Q: The target is the ribosomal subunit interface protein from Staphylothermus, possibly a single domain of it: MRKTRIKTLNLNLEEIKLEDLANIIEYVEEHVREYLEQVLPPKSEYDIIVKITHEGDKITLFLDIGVKAGYIDIMNYNKILGDAINEARRIFERELRKYKQVEKVSTQ

The starting nanobody, numbered sequentially along its chain, is: QVQLQESGGGLVQPGGSLRLSCAASGSVDDIFYMGWYRQPPGKQREWVATIFDAGAINYADSVKGRFAISRDNAKNTVYLQMNDLKPEDTAVYYCNAREYRSESWGQGTQVTVSS

The predicted pose of the binder on its target:
């Protein structure tokens, strides 16, 4: 069972570096992993792919989360993946809001 | 760093109700999720309920339908409403908060369900 989300934000962030984006990727990945560990059965198999690109005034998040379906059919894997994507998206946006947008200096 | 303070524990008869509170302070904007664990007498600490930053909620099977976790973001406080309490719910209840690669715990509040 797999879900993919691509989210592009029109943000021109002051002083954000490749190292900062890599740290946000790790932060988002850890949050998704903690969520899946809490809601999935023990020893469940899953994978998480998080990519962030910053090109000009656009920042794009690519999320791809897969969970191997188990024998236990009482789990709503579609809802679990949807919730995991929402948690990841919220953390991604929260971390980006810690950076100031680029503003033009219009004096003189 | 997050500091956690529980309150609301006490002695209650079977079938009764209690509401636990966990007030968070410090670096609360970095929290991934908050939750409740409990440690019954002579047993290992066990998970009870979790509320995630975007609002996803999960419960242990033993408390589903009887306990409800909620959050007041204005107060940075998480609640555990415990209804239809049973003697096996007797435990020290701990609030926890998870951040990136770190975890914070409260001091615990005693809940005793006894006739």
């Amino acid at each position: 069972m797999r879900k993919t989300r691509i989210k592009t934000l029109n943000l021109n962030l002051e002083e954000i570096k490749l190292e900062d984006l890599a740290n946000i990727i790790e932060y988002v990945e850890e949050h998704v992993r903690e969520y899946l560990e809490q809601v999935l059965p023990p020893k469940s198999e899953y994978d998480i792919i998080v990519k962030i690109t910053h090109e000009g005034d656009k920042i794009t998040l690519f999320l791809d989360i897969g969970v191997k379906a188990g024998y236990i059919d009482i789990m709503n894997y579609n809802k679990i993946l949807g919730d995991a994507i929402n948690e990841a998206r919220r953390i991604f946006e929260r971390e980006l809001r810690k950076y100031k947008q680029v503003e033009k200096v219009s004096t003189q | 760093q997050v500091q956690l303070q529980e309150s609301g524990g006490g002695l209650v008869q079977p079938g009764g109700s209690l509401r636990l509170s966990c007030a968070a302070s410090g670096s609360v904007d970095d929290i991934f999720y908050m939750g409740w664990y409990r440690q019954p007498p002579g047993k290992q600490r066990e998970w009870v309920a979790t509320i995630f930053d975007a609002g996803a909620i999960n419960y242990a099977d033993s408390v589903k339908g009887r306990f409800a976790i909620s959050r007041d973001n204005a107060k940075n406080t998480v609640y555990l409403q415990m209804n239809d309490l049973k003697p096996e719910d007797t435990a020290v209840y701990y609030c926890n908060a998870r951040e990136y690669r770190s975890e914070s715990w409260g001091q615990g509040t005693q809940v005793t369900v006894s006739s």

A: All structures and binding changes here are computer predictions, not laboratory measurements.

Q: The first step puts glutamate in place of the binder's Asp30, in CDR1, and lysine in place of Arg98, in CDR3. Neither old residue has known contacts, since the starting complex cannot be modelled reliably. What happens?

A: The pair is predicted to improve binding, and this becomes the working design. The binder's Glu30 forms a salt bridge with the target's Lys98, though it lies near the like-charged Glu95. The binder's Lys98 rests against the target's Glu34 and forms another. Complementary charges may anchor the loops, but neither replacement can be credited alone.

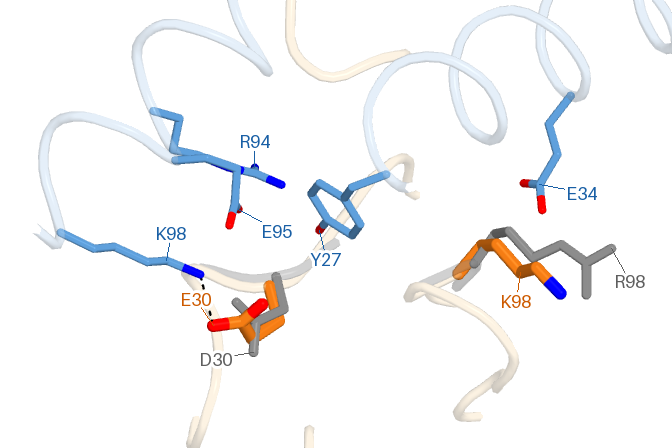
Glu30 and Lys98 replacing Asp30 and Arg98 near the target's Glu34, Glu95 and Lys98, with old side chains gray, new ones orange and target residues blue. The close-ups each come from a single predicted structure, whose polar contacts are dashed; the text follows the consensus of the predictions, so the two can differ.

Q: What about leucine in place of Phe52, a CDR2 residue lying against the target's Tyr35, Gln38 and Glu87?

A: It is expected to hurt badly, so phenylalanine stays. No dependable binding position emerges. Leucine probably cannot cover the surface that the flat ring spans.

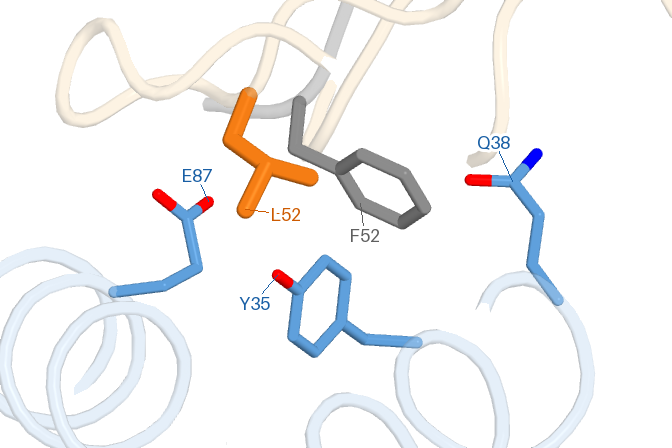
Leucine replacing Phe52, with the target's Tyr35, Gln38 and Glu87.

Q: Thr50, also in CDR2, touches the target's Gln38 and hydrogen-bonds to it. How does leucine fare there?

A: Predicted binding is essentially unchanged, and threonine is retained. Leucine still touches Gln38 without the hydrogen bond, so nonpolar contact may compensate in this setting.

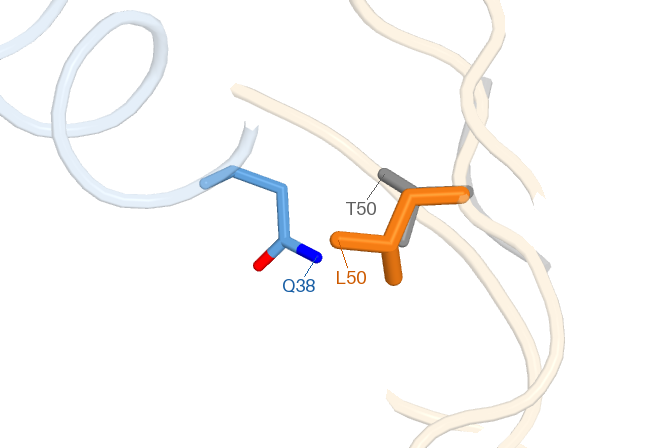
Leucine replacing Thr50 beside the target's Gln38.

Q: And leucine in place of the binder's Glu30, which pairs with the target's Lys98 near Glu95?

A: That is computed to be unfavorable, and glutamate remains. The binder's placement becomes uncertain. A hydrocarbon side chain may be poorly suited to such charged surroundings.

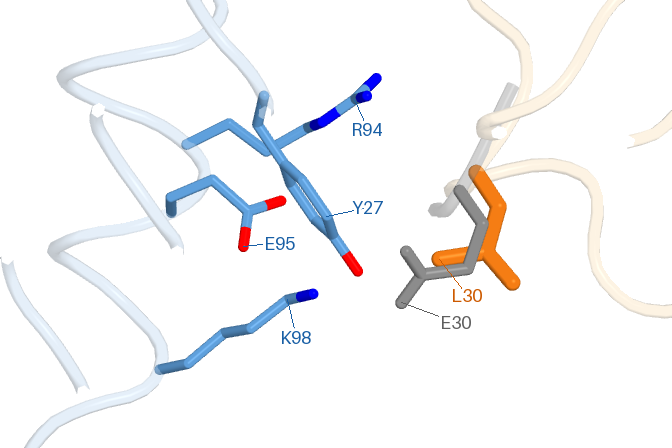
Leucine replacing Glu30, with the target's Tyr27, Arg94, Glu95 and Lys98.

Q: Tyr33, in CDR1, only grazes the target's Glu34. What does histidine do in its place?

A: It is predicted to stabilize the complex and joins the working design. Histidine also just brushes Glu34, so the contacts do not explain the gain.

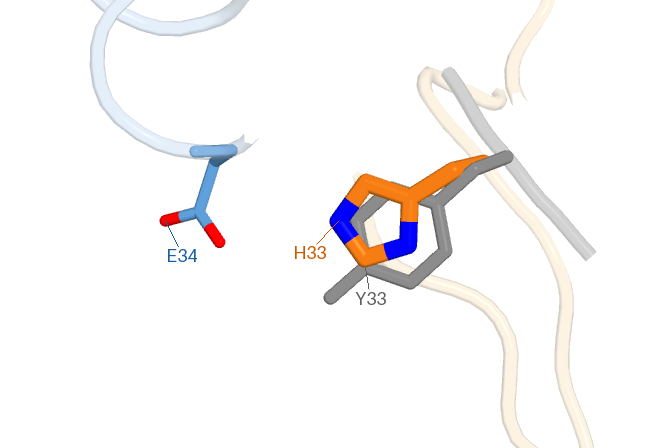
Histidine replacing Tyr33 near the target's Glu34.

Q: With His33 present, what comes of leucine in place of Thr50, which still touches and hydrogen-bonds to the target's Gln38?

A: This time it is predicted to impair binding, so Thr50 stays. Leucine again keeps the contact and loses the hydrogen bond. The contacts do not show why the cost appears only now, but a replacement's effect can depend on the rest of the binder.

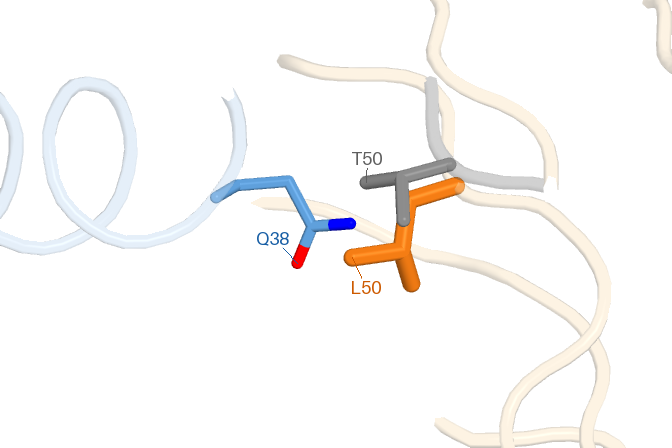
Leucine replacing Thr50 in the His33 design, beside the target's Gln38.

Q: Asp53, in CDR2, forms salt bridges with the target's Arg90 and Arg94, lies against Arg90 and Ile91, and makes a backbone hydrogen bond to Glu87. What about phenylalanine?

A: It is predicted to improve binding greatly and is carried forward. The salt bridges go, the backbone bond survives, and the ring lies against Arg90, Ile91 and Arg94. The binder's Phe52 also gains contact with the target's His31, and its Asn58 with Val39. Arginine has a hydrocarbon stem and a flat charged end, both good partners for a ring. Covering these and Ile91 probably outweighs the lost charge pairs.

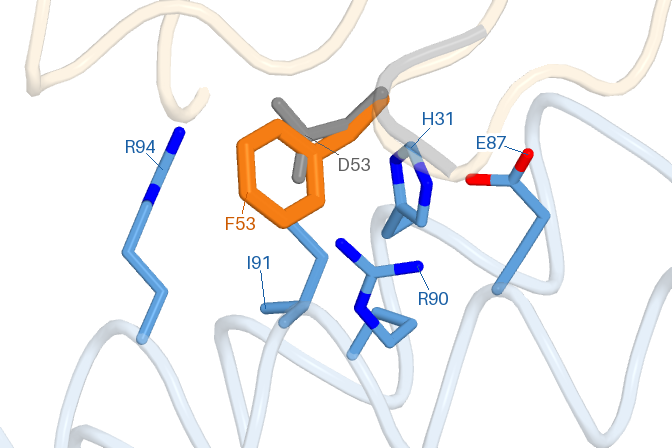
Phenylalanine replacing Asp53, with the target's His31, Glu87, Arg90, Ile91 and Arg94.

Q: Next is serine in place of Asp29, a CDR1 residue with a backbone hydrogen bond to the target's Arg94. Does it matter?

A: It is computed to be about neutral, and aspartate is kept. Serine makes the same bond, which presumably needs no particular side chain.

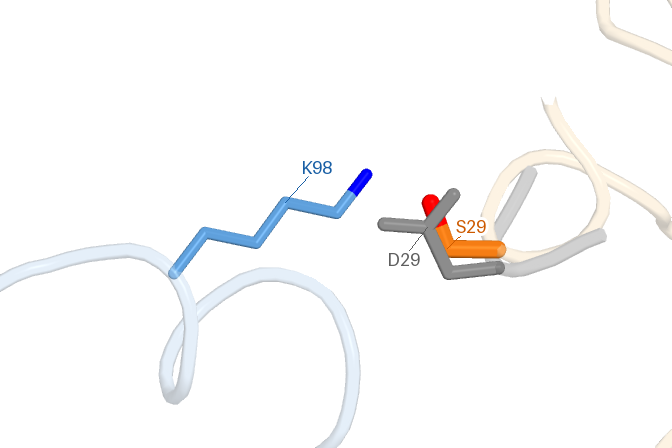
Serine replacing Asp29, with the target's Lys98.

Q: Ala54, in CDR2, sits against the target's Asn86, Glu87 and Arg90, with a backbone hydrogen bond to Glu87. How does leucine compare?

A: Leucine is predicted to destabilize the complex severely, so alanine remains. No reliable arrangement is found. There may be room for little more than a methyl group where this loop meets the helix.

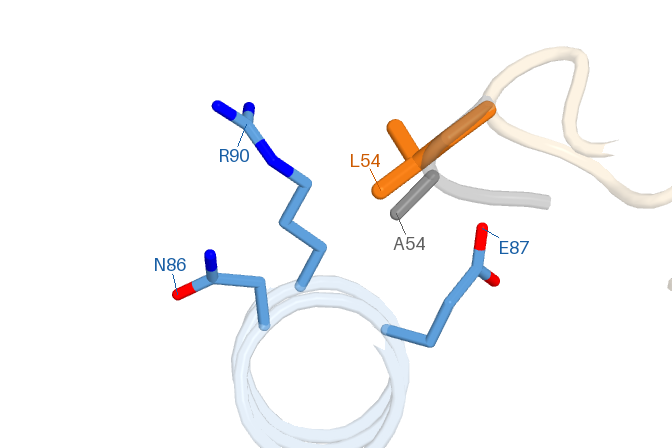
Leucine replacing Ala54, with the target's Asn86, Glu87 and Arg90.

Q: Now take isoleucine in place of His33 together with leucine in place of Phe53. In the working design, His33 now hydrogen-bonds to the target's Glu34, while Phe53 covers Arg90, Ile91 and Arg94 and bonds through its backbone to Glu87. What results?

A: The combination is expected to hurt, and neither is adopted. Ile33 touches the target's His31 and Glu34 without the hydrogen bond. Leu53 keeps the other contacts but misses Arg94. CDR1 also changes partners: the binder's Asp29 takes over the salt bridge to the target's Lys98, while its Glu30 turns to Arg90 and Arg94. Either replacement could be responsible.

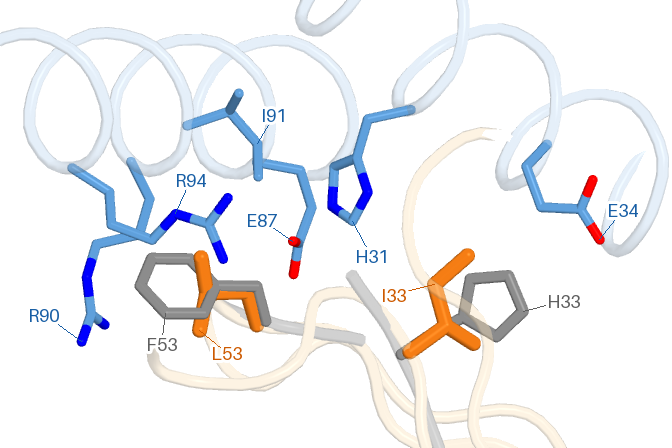
Isoleucine replacing His33 and leucine replacing Phe53, with the target's His31, Glu34, Glu87, Arg90, Ile91 and Arg94.

Q: What about proline in place of Ala54, plus serine in place of Asn58? Ala54 nestles against the target's Asn86, Glu87 and Arg90, bonding to Glu87. Asn58, also in CDR2, touches Val39 and hydrogen-bonds to the backbone of Gln38.

A: Together they are computed to be highly unfavorable, and both are dropped. The complex cannot be modelled with confidence. Proline lacks the backbone hydrogen that could bond to Glu87, and serine may be too short to reach Gln38, but their effects cannot be separated.

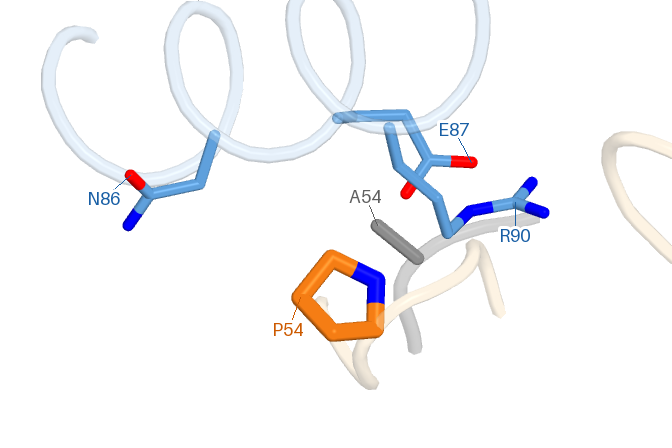
Proline replacing Ala54, with the target's Asn86, Glu87 and Arg90.

Q: The backbone of Gly55, in CDR2, also hydrogen-bonds to the target's Glu87. What happens with isoleucine there?

A: It is predicted to impair binding sharply, so glycine stays. The binder no longer has a well-defined position. Isoleucine branches right beside the backbone and may resist the loop shape that glycine adopts easily.

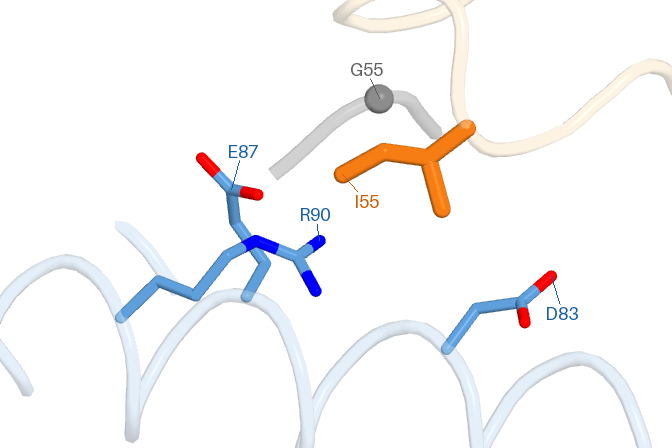
Isoleucine replacing Gly55, with the target's Asp83, Glu87 and Arg90.

Q: And glutamine in place of Thr50, the hydrogen-bond partner of the target's Gln38?

A: That is expected to hurt considerably, and threonine is retained. No trustworthy model of the complex results. Glutamine can form hydrogen bonds too, so threonine's compact shape probably matters as well as its polarity.

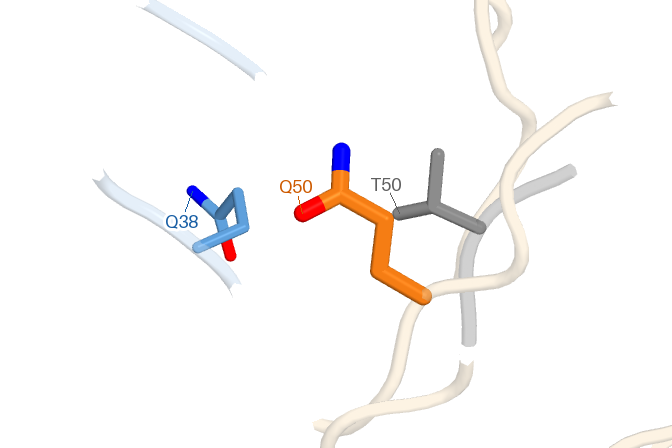
Glutamine replacing Thr50, with the target's Gln38.

Q: Phe52 now touches the target's His31 and Glu34 as well as Tyr35, Gln38 and Glu87. How does leucine do in this setting?

A: It is again predicted to destabilize the complex greatly, and Phe52 remains. Once more the binder's placement is unresolved. The ring reaches two helical stretches of the target, which a smaller aliphatic side chain probably cannot bridge.

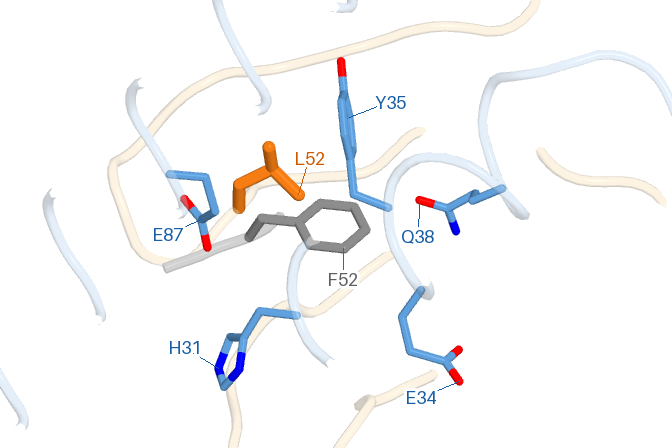
Leucine replacing Phe52, with the target's His31, Glu34, Tyr35, Gln38 and Glu87.

Q: Consider histidine in place of Gly55, with methionine in place of Tyr100. Gly55 bonds through its backbone to the target's Glu87. Tyr100, in CDR3, lies against the target's Glu26, Tyr27 and Glu30 and hydrogen-bonds to Glu26. What is the effect?

A: The pair is computed to be unfavorable and is not kept. His55 preserves the backbone bond, so glycine is not the only residue able to make it. Met100 touches the same neighbors but loses the hydrogen bond. Elsewhere, the binder's Arg101 gains a salt bridge to the target's Glu26, its His33 loses the bond to Glu34, and other CDR1 contacts shift. The lost bonds may matter, though neither replacement can be singled out.

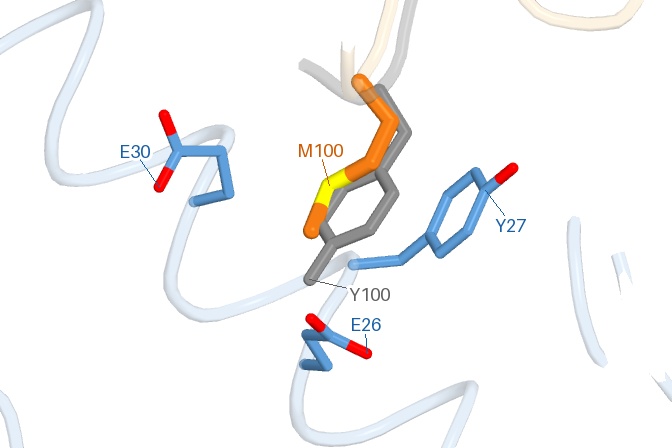
Methionine replacing Tyr100, with the target's Glu26, Tyr27 and Glu30.

Q: What does tyrosine do in place of Thr50, which touches and bonds to the target's Gln38?

A: It is predicted to impair binding severely, so threonine stays. Tyrosine touches Gln38 without bonding to it. The binder's His33 loses its bond to Glu34, while its Phe32 gains contact with the target's Glu30. Taken with leucine and glutamine, this suggests that the site prefers a short side chain with a well-placed hydroxyl.

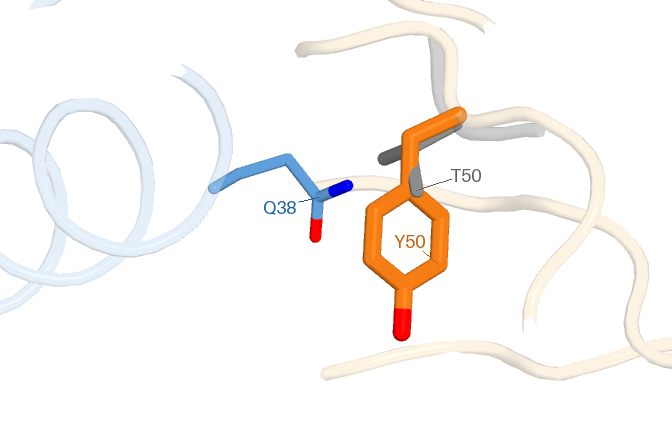
Tyrosine replacing Thr50 beside the target's Gln38.

Q: How about phenylalanine in place of the binder's Glu30, with its salt bridge to the target's Lys98 and its closeness to Glu95?

A: That is expected to hurt a great deal, and glutamate is kept. The ring only skims the target's Arg94 and Lys98, although the binder's Phe32 picks up contact with the target's Glu30. Like leucine, it probably sacrifices a polar group and gains little surface in return.

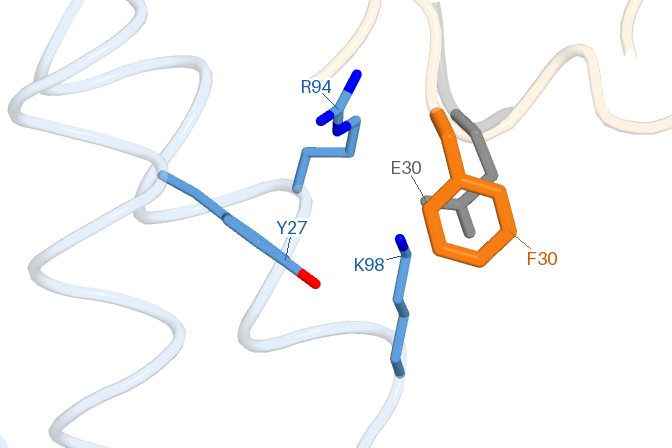
Phenylalanine replacing Glu30, with the target's Tyr27, Arg94 and Lys98.

Q: And glutamine in place of that same Glu30, between the target's Lys98 and Glu95?

A: Predicted binding hardly changes, and the working design keeps glutamate. Glutamine makes only slight contact with the target's Arg94 and Lys98. Losing the salt bridge may be offset by relief from Glu95's repulsion. Since leucine and phenylalanine fare worse, polarity seems more important here than charge.

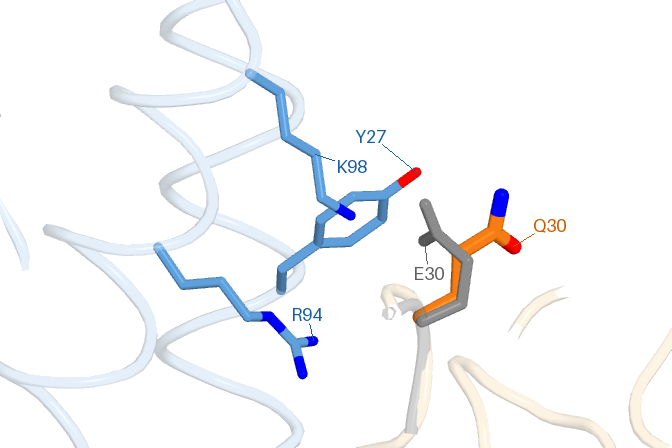
Glutamine replacing Glu30, with the target's Tyr27, Arg94 and Lys98.

Q: Which design is best overall?

A: It carries Glu30, His33, Phe53 and Lys98. It is predicted to bind far better than the starting nanobody, with a confidently modelled interface: QVQLQESGGGLVQPGGSLRLSCAASGSVDEIFHMGWYRQPPGKQREWVATIFFAGAINYADSVKGRFAISRDNAKNTVYLQMNDLKPEDTAVYYCNAKEYRSESWGQGTQVTVSS

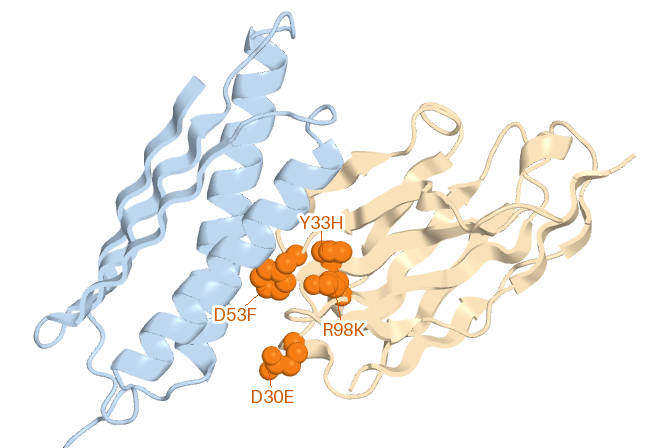
The whole final complex, with the target pale blue, the binder pale orange and side chains that differ from the start as orange spheres.

Q: What does this target want from a binder?

A: The predictions favor a close-fitting CDR2 on the target's helices. Aromatic rings suit binder position 52, spanning the target's His31, Tyr35 and Glu87, and position 53, covering Arg90, Ile91 and Arg94. Alanine at 54 and glycine at 55 suit the stretch whose backbone bonds to Glu87, and threonine at 50 suits Gln38.

Around that core, they favor a polar residue such as glutamate or glutamine at binder position 30, and histidine over tyrosine at 33. The binder's Lys98 pairs with the target's Glu34, its Tyr100 bonds to Glu26 and its Asn58 to Gln38, although their individual contributions remain unknown.

The predictions argue against leucine at 52 or 54, isoleucine at 55, larger side chains at 50 and hydrophobic ones at 30. They also caution against choosing by charge alone, since beside the target's Arg90 and Arg94 a ring is expected to do much better than an acid.